# Tuning an antibody Fv against a BPSL0067 family protein

A phenylalanine at the end of a strand is the landmark of this site on a BPSL0067 family protein from Betaproteobacteria. Nothing here is measured: the structures and every effect on binding are computed predictions.

Target: MWKKGARVKGNNSIRPGTAIATFDSRGKYYGHAAIYINQTAAGINVYDQWNGMPLHYRPIFFKGHGYVSNDGDQFYVIE

Starting antibody: VH: EVKLVESGPELKKPGETVKISCKASGFTFTDYSINWVKQAPGKGLKWMGWIDTEDGEPTYADDFKGRFAFSLETSASTAYLQINNLKNEDTATYFCARNEDGETYLAYWGQGTTLTVSS VL: DIVMTQAPATLSVTPGDRVSLSCRASQSIGSVLYWYQQKSHESPRLLLKYAKYLASGIPSRFSGSGSGSDFTLTINSVEPEDVGMYYCQNWHDDVLTFGGGTKLEIK

The two are predicted to dock like this:
């Protein structure tokens, strides 16, 4: 069972390849999971399966843009 | 239907100021950033930057740090591009554009605003 | 910053020709490469996303290939309405970069 770990945004200690995900208010996995690569001012760069696409590299932007799978503020390390 | 409607053509002289509007409809305005793209006559597309419509924070591409200002009127679902101290090289068509949800490609474009700056 | 180089600058063709347009990135960008069409006096229109996936409403005569740094847009059988400019675009490190464009024209 996945557990909610450290928040991704602003956390420079997360190693590339770390699994990250969104979680609900109870701390249960809800929404989307991705592989962390790095982050920039605009968002988190990941590998994930998104929008009907095979696994591919994309940014997940910060600040509430659309669904939780597209909101970099909502991602945490999976523990 | 997502729509971006820009203000009409502008004819200006060097040293003046112009403010171009981009009115959005068909989506929640504060959920998507608005990008600005310049196209000089006979030239390619050049990204100027974007503005976060939730908090109004602009980001400018390096060549557009200075005389260019992005702003919003959230109650009117409208983004603005202001160009101060106009120069002849500002003659161009200016597009506003919105990315697809969760993507970095520009899926929706305004019709463009033609700006002519001449003596 | 990424430099996107398109070739050729101009491509003169006959309707029915199979044509290819090149886009090269100055470093590997994986598949983060999009293609746009811009007809005269119009705004750009998205053609392809992630190098090879057609955008909604785009005819199947358009296709794309490539990954890393070398990408190709192919028009299987050019039609007169395909005349215009074609741009590739990348997003890298918070910068959106367009290529210089290829003009497609009919002989």

Numbering runs sequentially along each chain. Antibody residues are labelled heavy or light, and all others belong to the target. The phenylalanine, F61, starts out against heavy W50, heavy T104 and light W91. Each variant is built on the best design so far and compared with it.

## Heavy T30M

Heavy T30, in CDR-H1, has no steady target contact. If it becomes methionine, which way does binding move?

Prediction: probably nowhere. Methionine finds no partner either, and heavy E103 loses a hydrogen bond to target W50 at no evident cost.

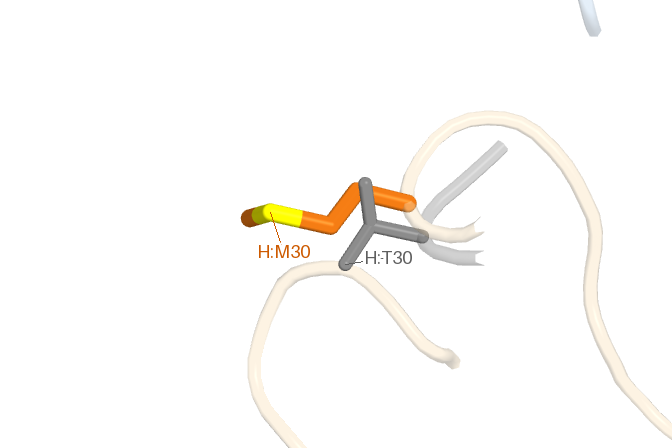
Heavy T30M, with no target residue close enough to draw; close-ups show the old side chain in gray, the new in orange and target residues in blue. The close-ups each come from a single predicted structure, whose polar contacts are dashed; the text goes by what most predictions agree on, which may be fewer bonds.

## Light V32I + light D94F

Light V32 rests against Y57. Light D94, in CDR-L3, packs on A42 and hydrogen-bonds to T40 and the backbone of A41 and A42. In which direction does this pair shift binding?

Prediction: steeply downward, with no reliable pose. Phenylalanine cannot make aspartate's hydrogen bonds, a plausible cause, though the two mutations are not separated.

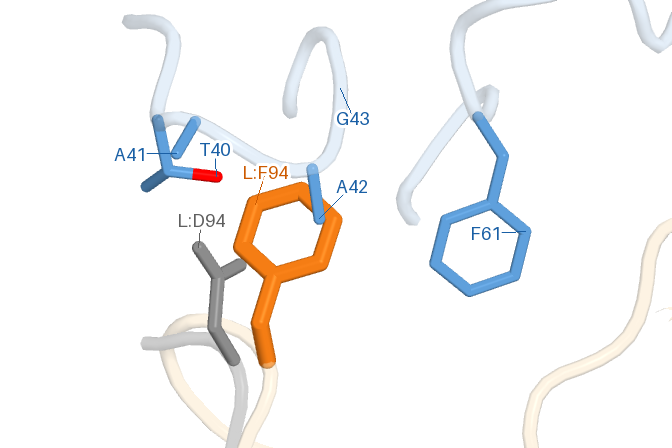
Light D94F laid onto the earlier pose, near T40, A41, A42 and F61.

## Light D94T

Here only light D94, the partner of T40, A41 and A42, changes. Would this variant bind better or worse if ordered?

Prediction: far worse, and the pose is uncertain. Threonine is polar, but its short, neutral side chain probably cannot replace a carboxylate accepting bonds from the loop backbone.

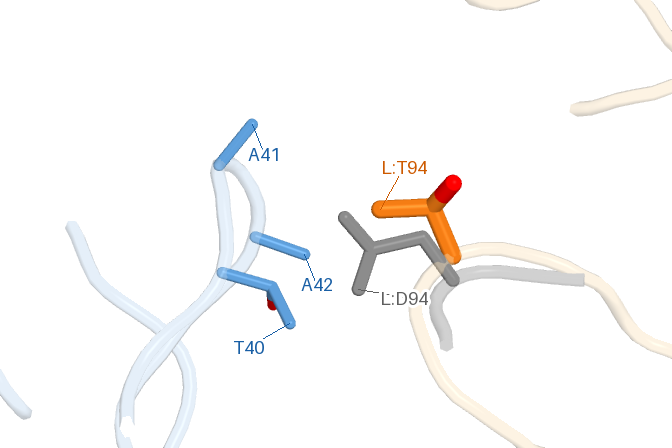
Light D94T laid onto the earlier pose, near T40, A41 and A42.

## Heavy G102H + light D93E

Heavy G102, in CDR-H3, hydrogen-bonds to R58 through its backbone, while light D93 only grazes T40. Keep, cut or indifferent?

Prediction: cut; binding worsens and no dependable pose emerges. Histidine may crowd a close backbone approach, but this pair alone cannot assign blame.

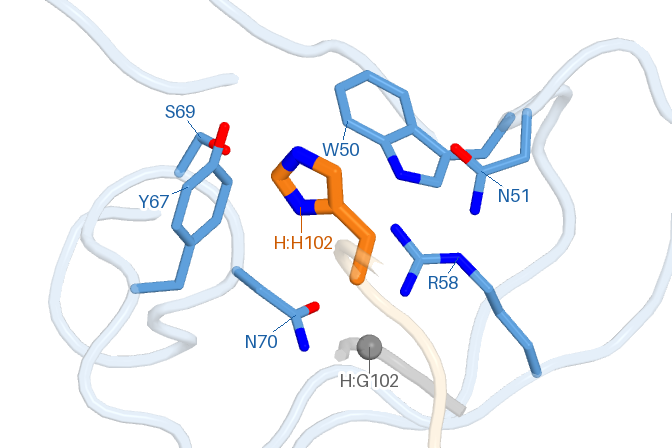
Heavy G102H near target W50, N51, R58 and N70.

## Heavy T30N

Heavy T30, which holds nothing on the target, becomes asparagine. What is the net effect on binding?

Prediction: essentially none. Like methionine, asparagine makes no lasting contact, so this position seems to lie outside the interface.

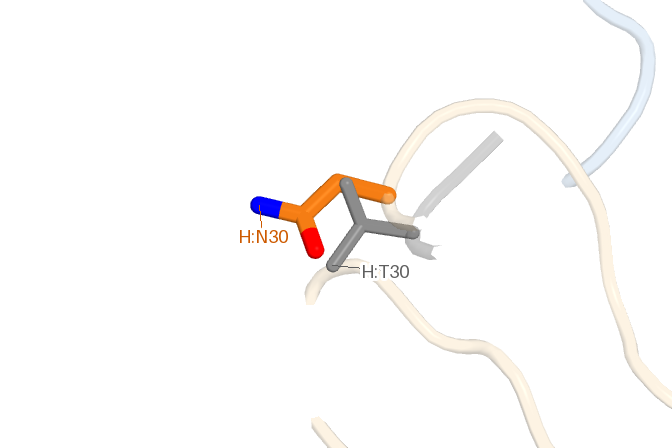
Heavy T30N, with no target residue close enough to draw.

## Heavy D55G + light D94T

Heavy D55, in CDR-H2, forms a salt bridge with K63, and light D94 holds the T40–A42 loop. Is this variant an improvement?

Prediction: no, a regression, without a trustworthy pose. Light D94T is damaging by itself, so the cost of removing the salt bridge remains unknown.

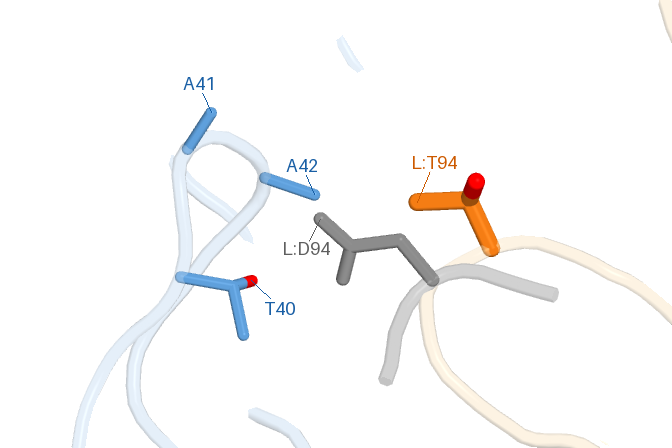
Light D94T near T40, A41 and A42.

## Heavy D31Y

Heavy D31 brushes G64, H65 and G66. Suppose it becomes tyrosine: where does binding go?

Prediction: it stays about flat. Tyrosine packs on G66 and forms backbone-to-backbone hydrogen bonds with H65 and G66, while heavy E103 loses its bond to target W50. Gain and loss may cancel.

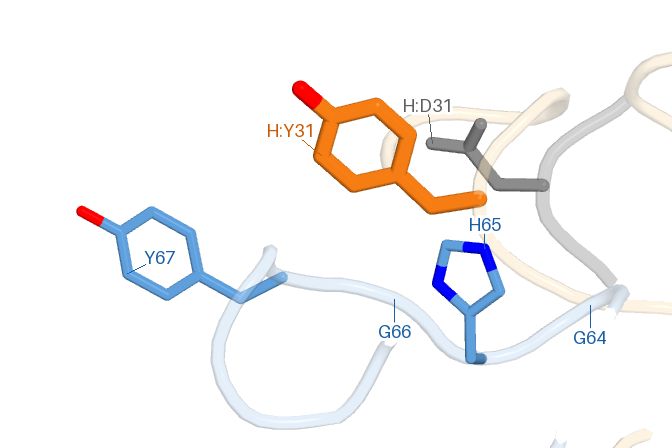
Heavy D31Y near G64, H65, G66 and Y67.

## Light D94E

Light D94, bonded to the T40–A42 loop, keeps its charge but lengthens by one carbon. Which direction does binding take?

Prediction: sharply downward, with no settled pose. Charge alone is apparently insufficient. Together with the threonine result, this suggests the loop needs a carboxylate at exactly aspartate's reach.

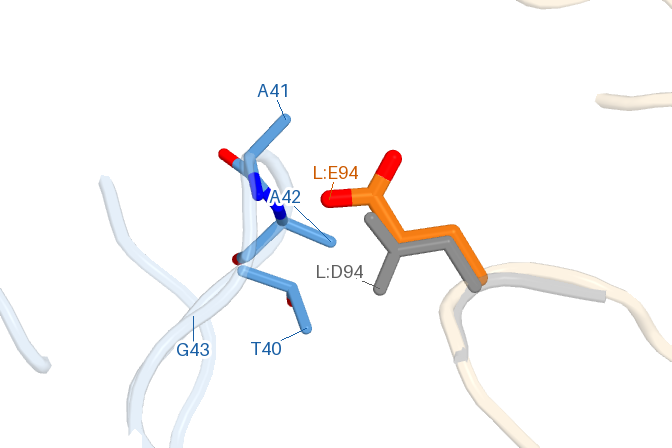
Light D94E laid onto the earlier pose, near T40, A41, A42 and G43.

## Light D93E

Light D93 is only just in touch with T40. Should someone ordering this variant expect better or worse binding?

Prediction: neither; it is about the same. Glutamate makes no steady contact, and the bond from heavy E103 to target W50 drops out. This tolerance points to heavy G102H as the likely problem in the earlier pair.

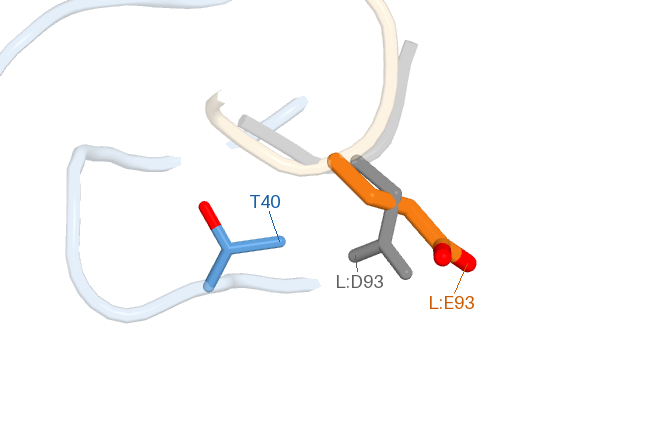
Light D93E near T40.

## Heavy D101S + light G30K

Heavy D101 hydrogen-bonds to N70, and light G30, in CDR-L1, has no steady partner. What is the call: keep, cut or indifferent?

Prediction: keep; binding improves, and both mutations carry forward. The lysine lies against Y57, while the serine skims G64–Y67 and N70. Heavy G102 trades its R58 bond for a backbone-to-backbone bond with F61, heavy N99 packs on F61, and heavy D31 meets H65. Either the added packing or a reseated CDR-H3 could be responsible, so neither mutation gets sole credit.

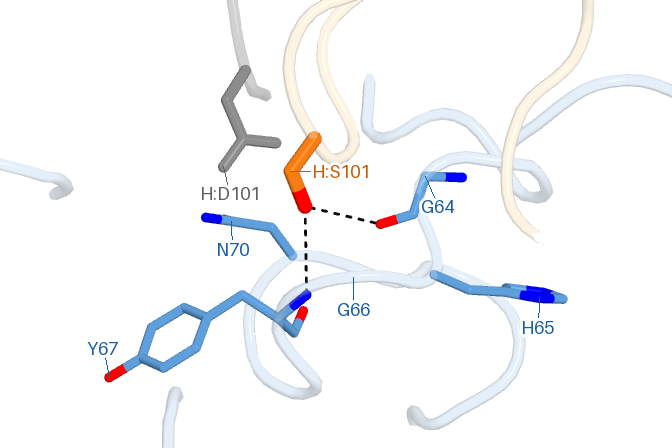
Heavy D101S near G64, H65, G66, Y67 and N70.

## Heavy E103Q

Heavy E103 now hydrogen-bonds to target W50 and forms a salt bridge with R58. What is the net effect of removing its charge?

Prediction: a net gain, and the mutation is retained. Glutamine packs on target W50 and hydrogen-bonds to N70, although heavy D52 stops packing on K63. A neutral amide may cost less to bury than a carboxylate, and it can donate hydrogen bonds as well as accept them.

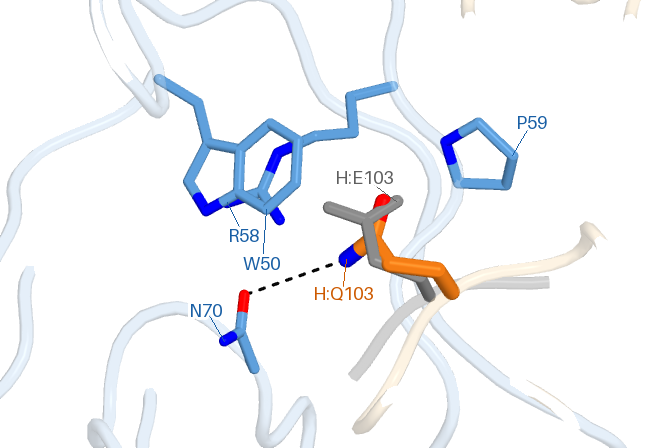
Heavy E103Q near target W50, R58, P59 and N70.

## Light Y34I

Light Y34 makes only glancing contact with P59. Does isoleucine improve binding?

Prediction: no, binding weakens. Isoleucine has no steady target contact, though light K30 picks up Y47. These contacts explain little; the tyrosine ring may help support neighbouring antibody loops.

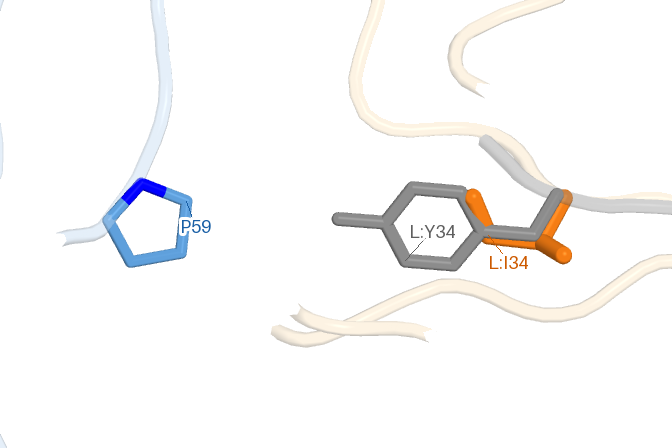
Light Y34I near P59.

## Heavy D52L

Heavy D52 forms a salt bridge with K63. With leucine there, which way would binding move?

Prediction: most likely nowhere. Leucine packs on G64 and H65, and CDR-H1 gains backbone bonds to G64 and G66. However, heavy D31 and heavy S101 lose contacts with H65, and heavy G102 loses its F61 bond. It looks like an even exchange, so aspartate stays.

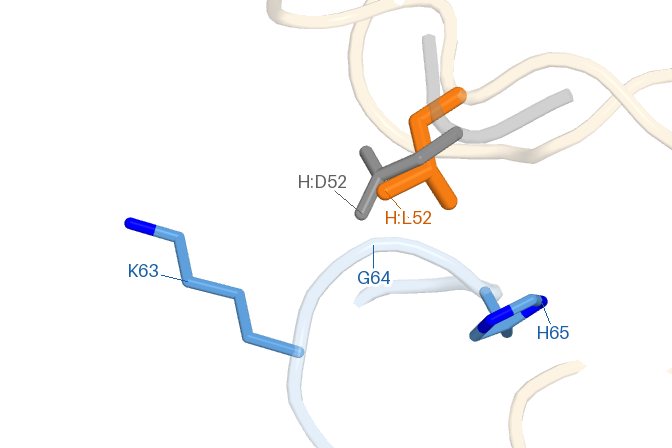
Heavy D52L near K63, G64 and H65.

## Light D93Y

Light D93 sits at the fringe of T40. In which direction does tyrosine push binding?

Prediction: downward. Yet tyrosine packs on T40 and hydrogen-bonds to N38, and heavy D52 regains packing on K63. The contacts do not explain the decline; perhaps the bulky ring strains the loop carrying light D94.

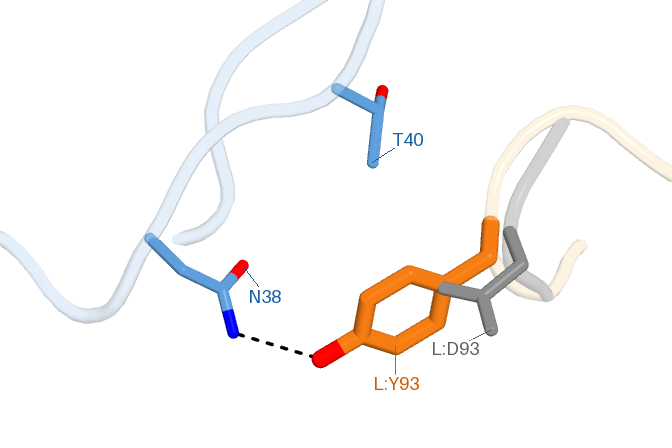
Light D93Y near N38 and T40.

## Heavy T104P

Heavy T104 lies against P59 and F61. Would an order for the proline variant bring a better or worse binder?

Prediction: far better, and it becomes the best design so far. Proline keeps both contacts. Heavy Q103 gives up N70 to pack on R58 and hydrogen-bond to the P59 backbone, and light K49 reaches M53. Proline's nonpolar ring suits this patch, and its restricted backbone probably holds CDR-H3 in a shape that fits the strand.

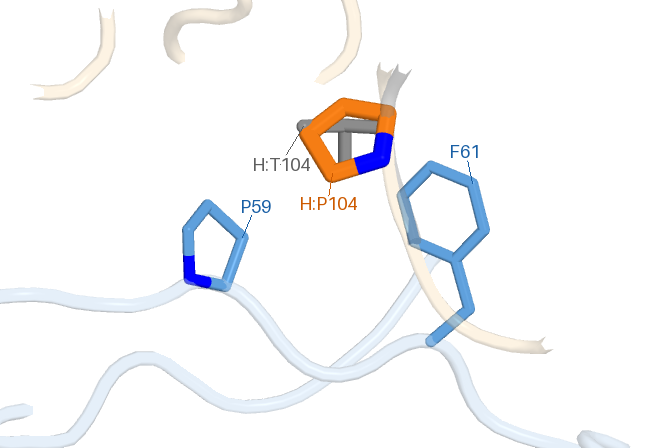
Heavy T104P near P59 and F61.

## Heavy Q103E

Heavy Q103 packs on target W50 and R58 and bonds to the P59 backbone. Glutamate returns: keep, cut or indifferent?

Prediction: cut; binding worsens greatly. The R58 salt bridge reappears, but glutamine's contacts vanish, as do the links from heavy D55 to K63, heavy S101 to H65 and light K49 to M53. New contacts with G64 and K63 do not compensate. A charged glutamate cannot donate a hydrogen bond to a backbone carbonyl, which again suggests this position needs the amide.

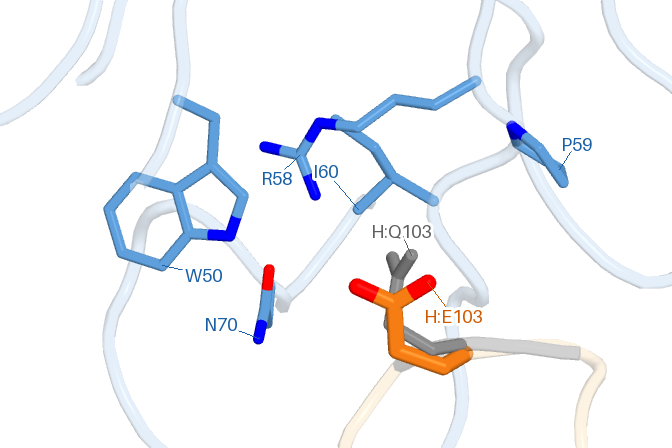
Heavy Q103E near target W50, R58, P59 and N70.

## Light K49Y

Light K49, a framework residue, leans on M53. What does tyrosine do to binding overall?

Prediction: no real net effect, so lysine stays. Tyrosine keeps M53, packs on target W50 and hydrogen-bonds to N51. Why these additions bring no gain is unclear.

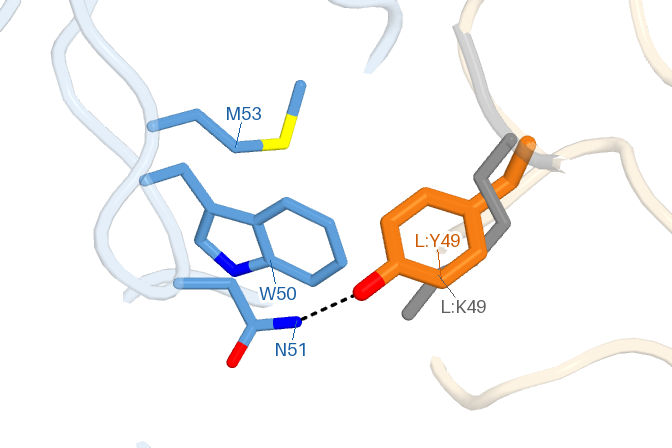
Light K49Y near target W50, N51 and M53.

## The resulting design

The best design overall carries heavy D101S + E103Q + T104P and light G30K. It has a confidently modelled interface and is predicted to bind far better than the starting antibody.

Final antibody: VH: EVKLVESGPELKKPGETVKISCKASGFTFTDYSINWVKQAPGKGLKWMGWIDTEDGEPTYADDFKGRFAFSLETSASTAYLQINNLKNEDTATYFCARNESGQPYLAYWGQGTTLTVSS VL: DIVMTQAPATLSVTPGDRVSLSCRASQSIKSVLYWYQQKSHESPRLLLKYAKYLASGIPSRFSGSGSGSDFTLTINSVEPEDVGMYYCQNWHDDVLTFGGGTKLEIK

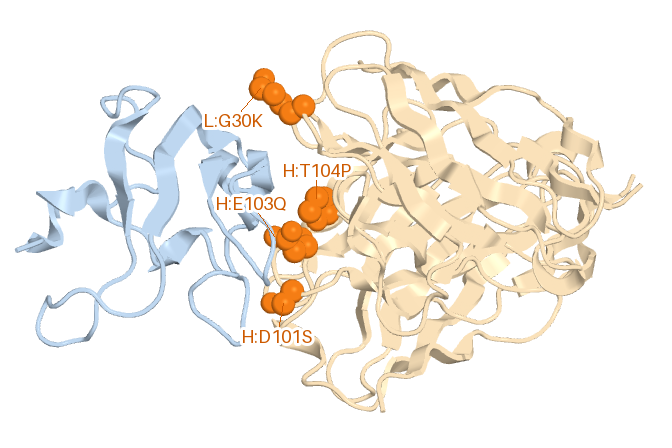
The whole final complex, with the target in pale blue, the antibody in pale orange and side chains that differ from the start as orange spheres.

## What this target wants

The predictions favor nonpolar rings around P59 and F61: proline at heavy 104, supported by heavy W50, light W91 and light Y50. They favor neutral glutamine at heavy 103, beside target W50 and R58, and probably glycine at heavy 102, whose backbone pairs with F61. Light 94 needs aspartate for the T40–A42 loop.

Serine at heavy 101 and lysine at light 30 are favored as a pair, meeting H65 and Y57 respectively. Light Y50 and light Y53 cover M53. Heavy D52, E54 and D55 offer negative charge to K63, though heavy D52 can give way to leucine.

The predictions argue against replacing light D94, even with glutamate, and against glutamate at heavy 103, isoleucine at light 34 or tyrosine at light 93. Extra contacts from heavy 31 or light 49 bring no expected gain, and neither do the changes tried at heavy 30.